Swaps in a minibinder against a Pedobacter DUF6438 domain-containing protein

The binder covered a surface of the Pedobacter DUF6438 domain-containing protein made mostly of loops, with a few strand residues among them. A proline, a methionine and two phenylalanines gave it nonpolar footholds, set among polar and charged side chains.

Target sequence: MKKYLGIIAVFLLFVSCQSYRKTTSSSLRYEIENLIVNKSPCFGTCPMYKLEITKEGKAYLDARNFLKNDLKGKYTARLSSAQLQNLATELNRLDFPDLKDRYGDNRVTDLPATDLEIRYNGNNTKKIYDYGNQGSPALAKFYAYVDSLVYAQQWQKAE

Starting binder, 64 residues: GMSPEEAYERMIRELRDLVRKVARYFYNVAKSGGPIDPEDVEIVLERFVKRAEIIFEEFLEALQ

Computed backbone of the complex, before any changes:
Amino acid sequence: MKKYLGIIAVFLLFVSCQSYRKTTSSSLRYEIENLIVNKSPCFGTCPMYKLEITKEGKAYLDARNFLKNDLKGKYTARLSSAQLQNLATELNRLDFPDLKDRYGDNRVTDLPATDLEIRYNGNNTKKIYDYGNQGSPALAKFYAYVDSLVYAQQWQKAE
Amino acid sequence: GMSPEEAYERMIRELRDLVRKVARYFYNVAKSGGPIDPEDVEIVLERFVKRAEIIFEEFLEALQ
Repeated sequence: MKKYLGIIAVFLLFVSCQSYRKTTSSSLRYEIENLIVNKSPCFGTCPMYKLEITKEGKAYLDARNFLKNDLKGKYTARLSSAQLQNLATELNRLDFPDLKDRYGDNRVTDLPATDLEIRYNGNNTKKIYDYGNQGSPALAKFYAYVDSLVYAQQWQKAE
Repeated sequence: GMSPEEAYERMIRELRDLVRKVARYFYNVAKSGGPIDPEDVEIVLERFVKRAEIIFEEFLEALQ
């Protein structure tokens, strides 16, 4: 009886691992390889930073100016698996491959911009330039989400 | 319409306001102790020039 209980426990662990991996990989239309977000200056004190997040959940931040809590300089962090899954979900909800490459009215000159660079499904790349951060309601909501993600991290200073 | 004198004075006022805004941006960067990133500088200066061109074009249109 003890021998069979130990064998059953090992089998249950293997089944759980397989189910977890399969469920995670099959639910998203776009597999995110890399994300780069750059926030440009405005004529005010708009936050300026560059954020890169890898497929493995490693994050690199170059916080140039005007972030909350005087966050400034170069940092690294690791997203939790939940944060990484949520980011992938939010990018998929955005349906970013169908968005325009460029948004905004260049006759207005004092606004910030966002550059997105998204690698997905291997070697596909989408680049979006959104002057004024009002390209669509979905994009504006996504930018707010990225800001919240930046401020949720335990950043470690990089040299 | 707007007289040539009014158009000229508006153009001068708007150019002065533009210079003050851009100068205050660089002053705020210096005060914050943040880096002077060359790409940020280029973006701000390109927008400055573009706004100045628009102001001058509006002045010329007002003279018609």

Helix 1 of the binder lay across target P41, F43, M48 and F66, and the following loop passed target R64. Helix 2 ran back over target P41 and F43 toward T109 and R107.

All structures and outcomes were computed, and none was confirmed by experiment. In each round a script made one or two swaps in the incumbent, the best design so far, and they were kept only if the prediction improved. Swapped residues always belong to the binder.

Round 1. Y25→F in helix 1 was paired with I43→V in helix 2. Both original residues rested on target P41, and Y25 also met target M48. Together the swaps boosted predicted binding and were kept. F25 and V43 retained those partners, while binder P35 left target R64. Shedding a hydroxyl and a carbon may have improved the fit on this nonpolar patch, but neither swap could be credited alone.

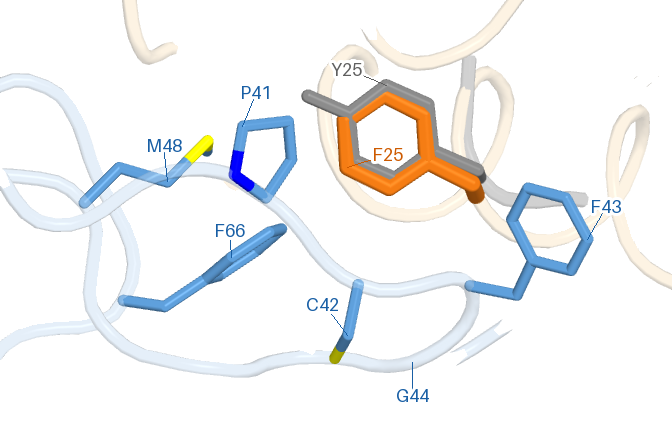
Y25→F near target P41, F43, M48 and F66, with the old side chain in gray, the new one in orange and target residues in blue. Here and below, any dashes link polar atoms that lie close in one sampled model; a bond that most other predictions lack is treated as absent in the text.

Round 2. V44→A shortened a helix 2 residue that touched target P41 and F43. The variant was predicted to grip more loosely than the incumbent. A44 only grazed F43, which lost binder L18 and gained binder F25. Alanine was probably too small to fill the space.

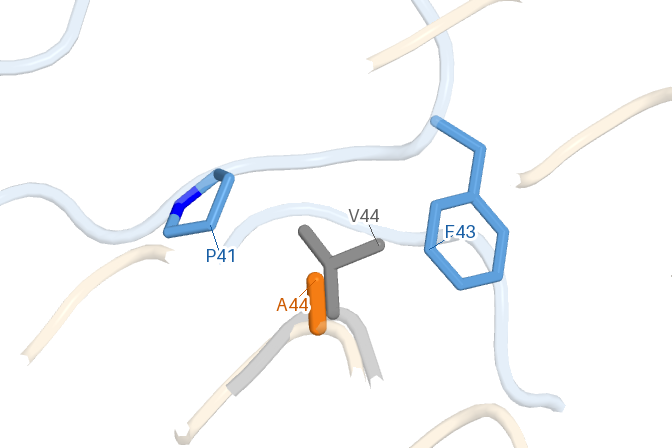
V44→A beside target P41 and F43.

Round 3. R51→M removed a charge from helix 2, where the arginine leaned on target T109. This variant was computed to bind less tightly than the incumbent. M51 still reached T109, so the contacts did not explain the loss.

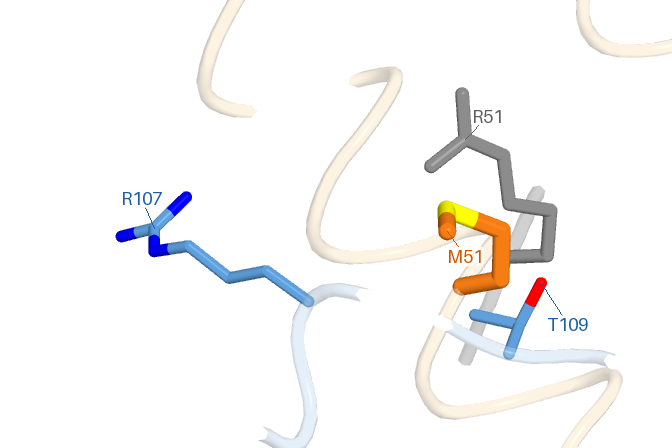
R51→M with target R107 and T109.

Round 4. N28→D and S32→N were made together in helix 1. N28 had touched target T45 and F66, while S32 hydrogen-bonded to target N65 and, through its backbone, to K72. Relative to the incumbent, the pair left the predicted association about the same and was dropped. D28 kept only F66, whereas N32 preserved both bonds and added F66. Elsewhere, binder V44 lost target F43, and binder K50 neared the likewise positive target R107. Gains and losses may have cancelled.

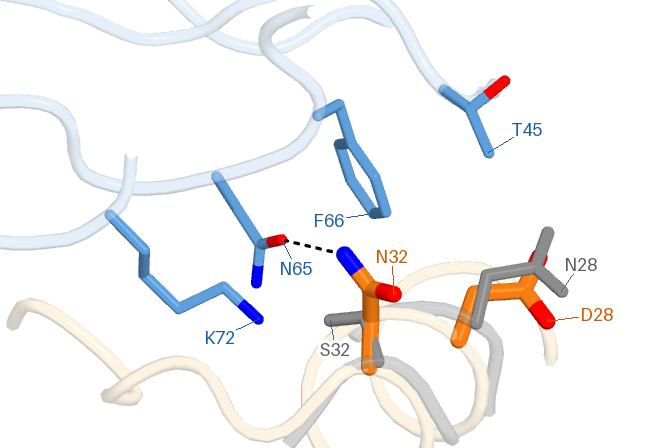
N28→D and S32→N among target T45, N65, F66 and K72.

Round 5. V22→A in helix 1 accompanied V43→L in helix 2. These valines had contacted target F43 and P41, respectively. Predicted affinity declined sharply. A22 had no lasting contact with the target, while L43 stayed on P41 and binder D37 gained a salt bridge to target R64. Uncovering F43 was a plausible cause, although the larger leucine may also have fitted poorly.

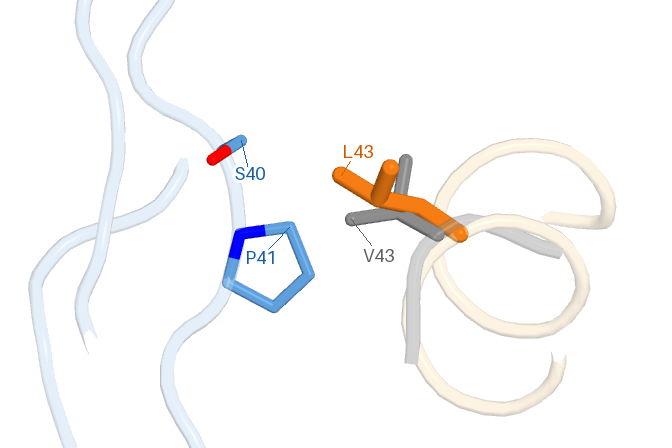
V43→L next to target S40 and P41.

Round 6. L18→F put a ring on helix 1 where leucine had met target F43. The modelled complex suggested looser binding than the incumbent's. F18 remained on F43, joined by binder F25, and binder P35 picked up target R64 and N65, but binder D40 lost target M48. The extra bulk may have shifted how the binder sat.

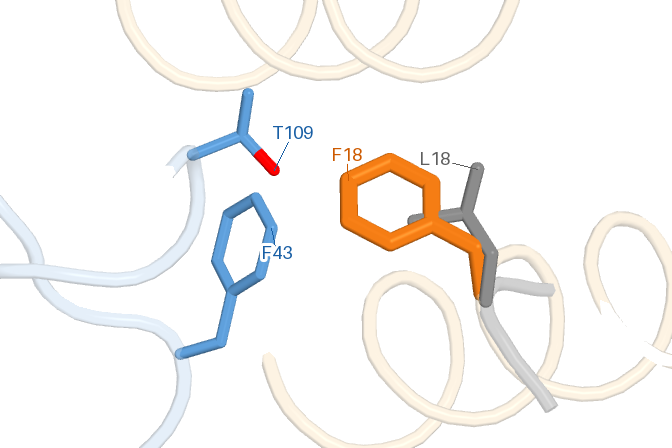
L18→F near target F43 and T109.

Round 7. G34→S in the loop was combined with I54→K in helix 2. G34 had only brushed target R64, N65 and K72, and I54 had lain against target R107. The swaps severely impaired predicted binding, and the binder could no longer be placed reliably. Lysine may have been repelled by R107, or the loop may have needed the flexibility of glycine.

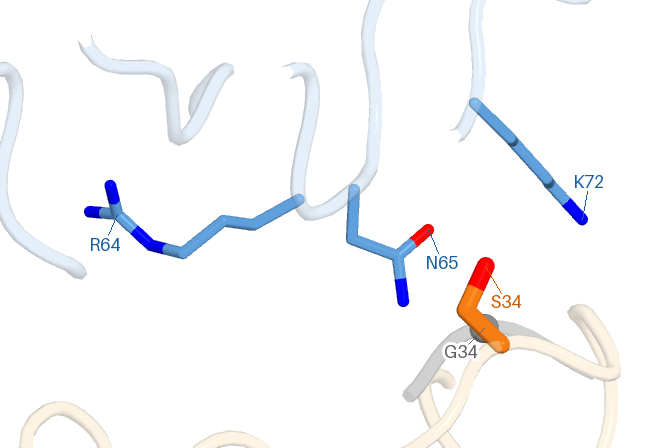
G34→S with target R64, N65 and K72.

Round 8. V29→F enlarged a helix 1 residue seated on target F66. With this swap, the binder was expected to hold the target more loosely than the incumbent did. F29 reached target M48 and N65 as well as F66, binder F25 gained target F43, and binder D37 formed a salt bridge with target R64. These added contacts did not account for the decline, though the ring may have crowded the site.

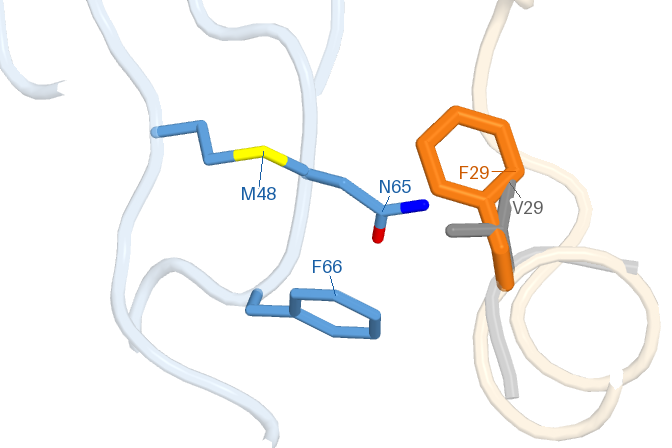
V29→F among target M48, N65 and F66.

Round 9. D40→G and F48→Y both fell in helix 2. D40 had touched target P41, M48 and R64 and formed a salt bridge with R64, whereas binder F48 scarcely reached target F43. The variant was predicted to bind far less tightly than the incumbent, and its position on the target was uncertain. Losing the salt bridge and putting glycine in a helix seemed the likelier cause, but the tyrosine could not be excluded.

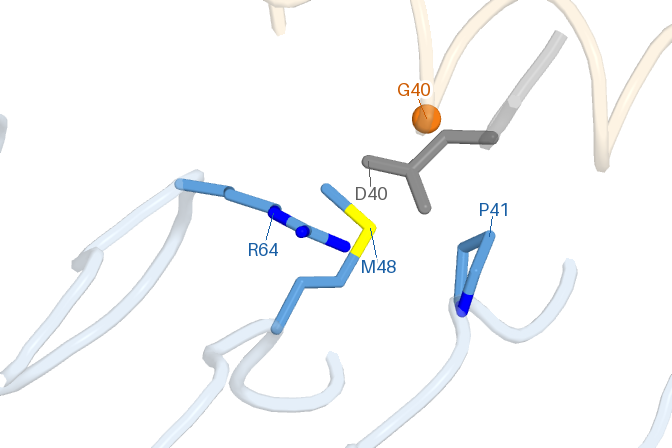
D40→G beside target P41, M48 and R64.

Round 10. R47→V replaced a helix 2 arginine that hydrogen-bonded to target S40 and the backbones of P41 and L111, while lying against target F43, T109 and Y131. Relative to the incumbent, the swap greatly weakened the computed association, and no dependable arrangement of the complex emerged. A short, nonpolar valine presumably could neither span this site nor supply its hydrogen bonds.

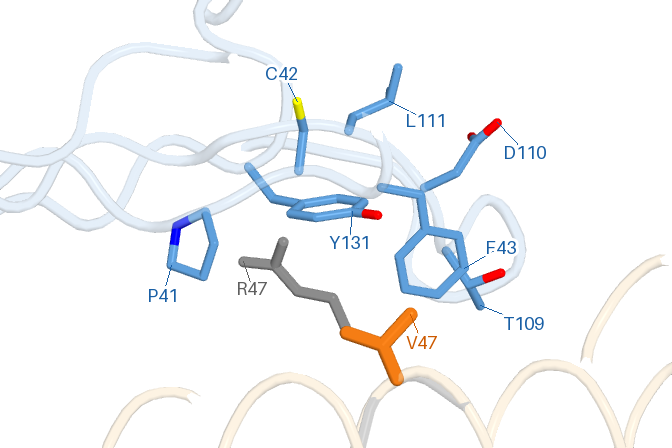
R47→V, laid onto the earlier design's pose, with target P41, F43, T109, L111 and Y131.

Round 11. V44→L lengthened the helix 2 residue facing target P41 and F43. Predicted affinity held roughly steady, so valine stayed. L44 kept both partners, binder F25 gained target F66, and binder S32 lost its backbone bond to target K72. Taken with round 2, this suggested that the position needed at least the bulk of valine but gained little from leucine.

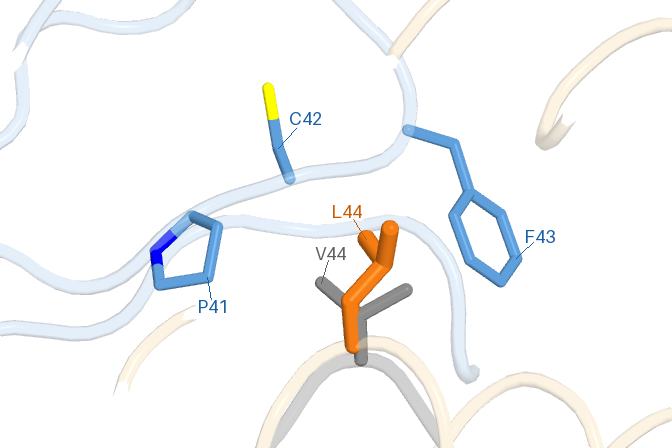
V44→L beside target P41, C42 and F43.

Round 12. V29→I in helix 1 came with I54→A in helix 2, at positions that touched target F66 and R107, respectively. The modelled complex pointed to looser binding than the incumbent's. I29 kept F66 and added target N65, but A54 made no consistent contact. Binder K50 lost target T109, and binder F25 replaced L18 on target F43. Either lost packing against R107 or, as in round 8, added bulk at position 29 could have been responsible.

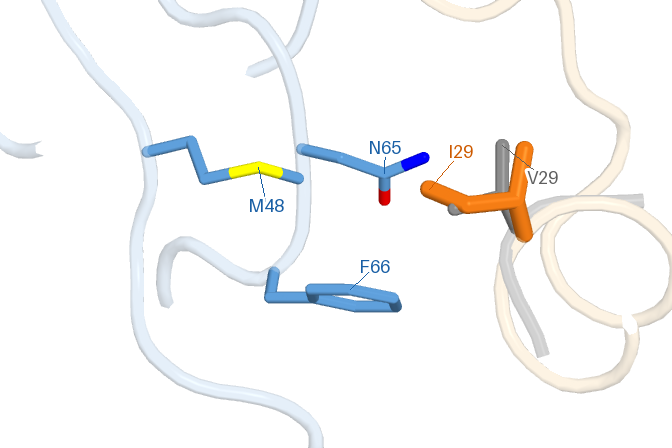
V29→I near target M48, N65 and F66.

Round 13. D37→L changed a loop aspartate that touched target R64 and sat near the similarly charged target D62. Introduced into the incumbent, it impaired predicted binding. L37 stayed on R64 and binder P35 gained target R64 and N65, while binder D40 lost target M48. A negative charge near R64 may have been worth more than relief from D62.

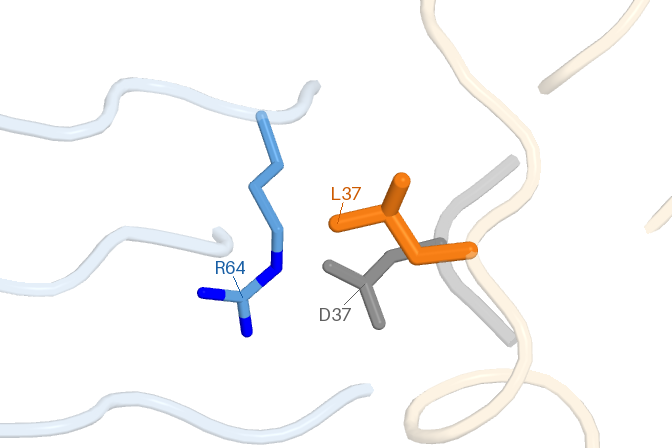
D37→L next to target R64.

Round 14. I36→A trimmed a loop residue that had no persistent contact with the target. The variant was predicted to grip more tightly than the incumbent and replaced it. A36 likewise had no regular partner, although binder V29 gained target N65 and binder S32 lost its backbone bond to target K72. The contacts offered no clear explanation, and the effect may have come through the shape of the loop.

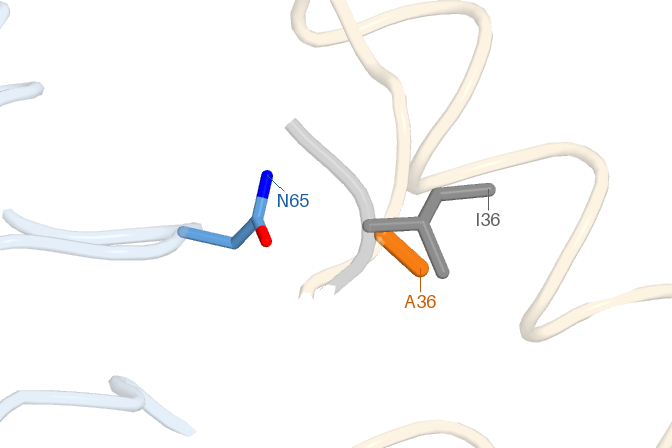
I36→A with target N65.

Round 15. K21→Q neutralized a helix 1 lysine that lay on target F43 and formed a salt bridge with target D110. This variant was computed to bind about as tightly as the incumbent and was not kept. Q21 held on to F43 without the salt bridge, which suggested that the charge pair contributed little.

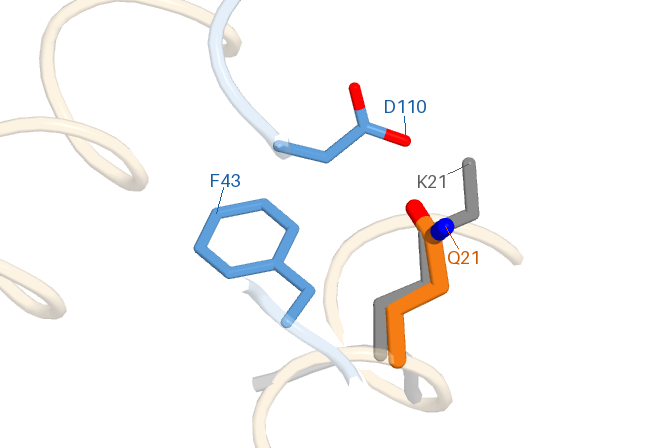
K21→Q near target F43 and D110.

Round 16. S32→D added a charge at the end of helix 1, where serine hydrogen-bonded to target N65 and touched target F66. Relative to the incumbent, the swap strengthened the predicted association and was kept. D32 preserved those contacts, settled against N65 and added a hydrogen bond to the F66 backbone, while the backbone of binder G33 bonded to target K72. The carboxylate probably offered an acceptor that the shorter serine could not place there. Asparagine, tried alongside N28→D in round 4, had not made the bond to F66.

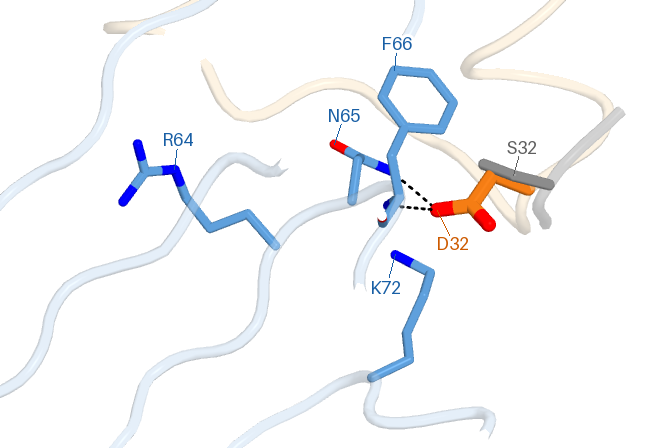
S32→D among target R64, N65, F66 and K72.

The best design carried Y25→F, I43→V, I36→A and S32→D. It was predicted to bind far better than the starting binder, and its interface was modelled with confidence.

Final binder: GMSPEEAYERMIRELRDLVRKVARFFYNVAKDGGPADPEDVEVVLERFVKRAEIIFEEFLEALQ

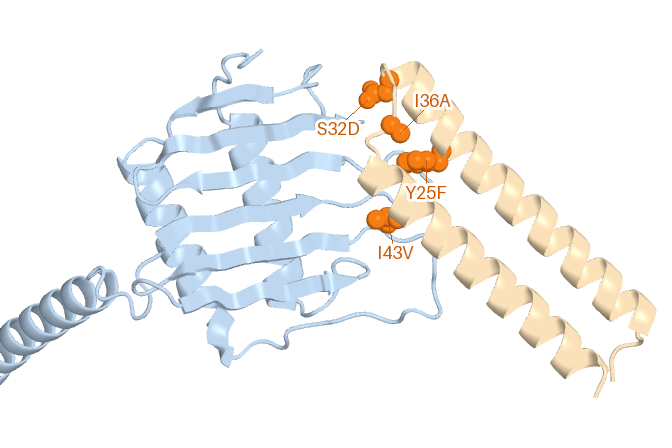
The whole final complex, with the target in pale blue, the binder in pale orange and the side chains that differ from the start as orange spheres.

For this target, the predictions favored nonpolar cover anchored by a few polar side chains. Binder L18, V22 and V44 covered target F43, binder F25, V43 and V44 covered target P41, and binder V29 sat on target F66. Moderate size suited several of these sites: phenylalanine at 18 or 29 and alanine at 44 were disfavored, while leucine at 44 was tolerated.

Among the binder's polar residues, the predictions most clearly favored arginine at 47, bonded to target S40 and nearby backbone, and aspartate at 32, bonded to target N65 and F66. They also preferred aspartate over leucine at 37, arginine over methionine at 51 and alanine over isoleucine at 36, whereas the charge at 21 appeared dispensable. On the weaker evidence of paired swaps, they favored keeping binder D40 against target R64 and binder I54 against target R107, and avoiding alanine at 22 or the loss of glycine at 34.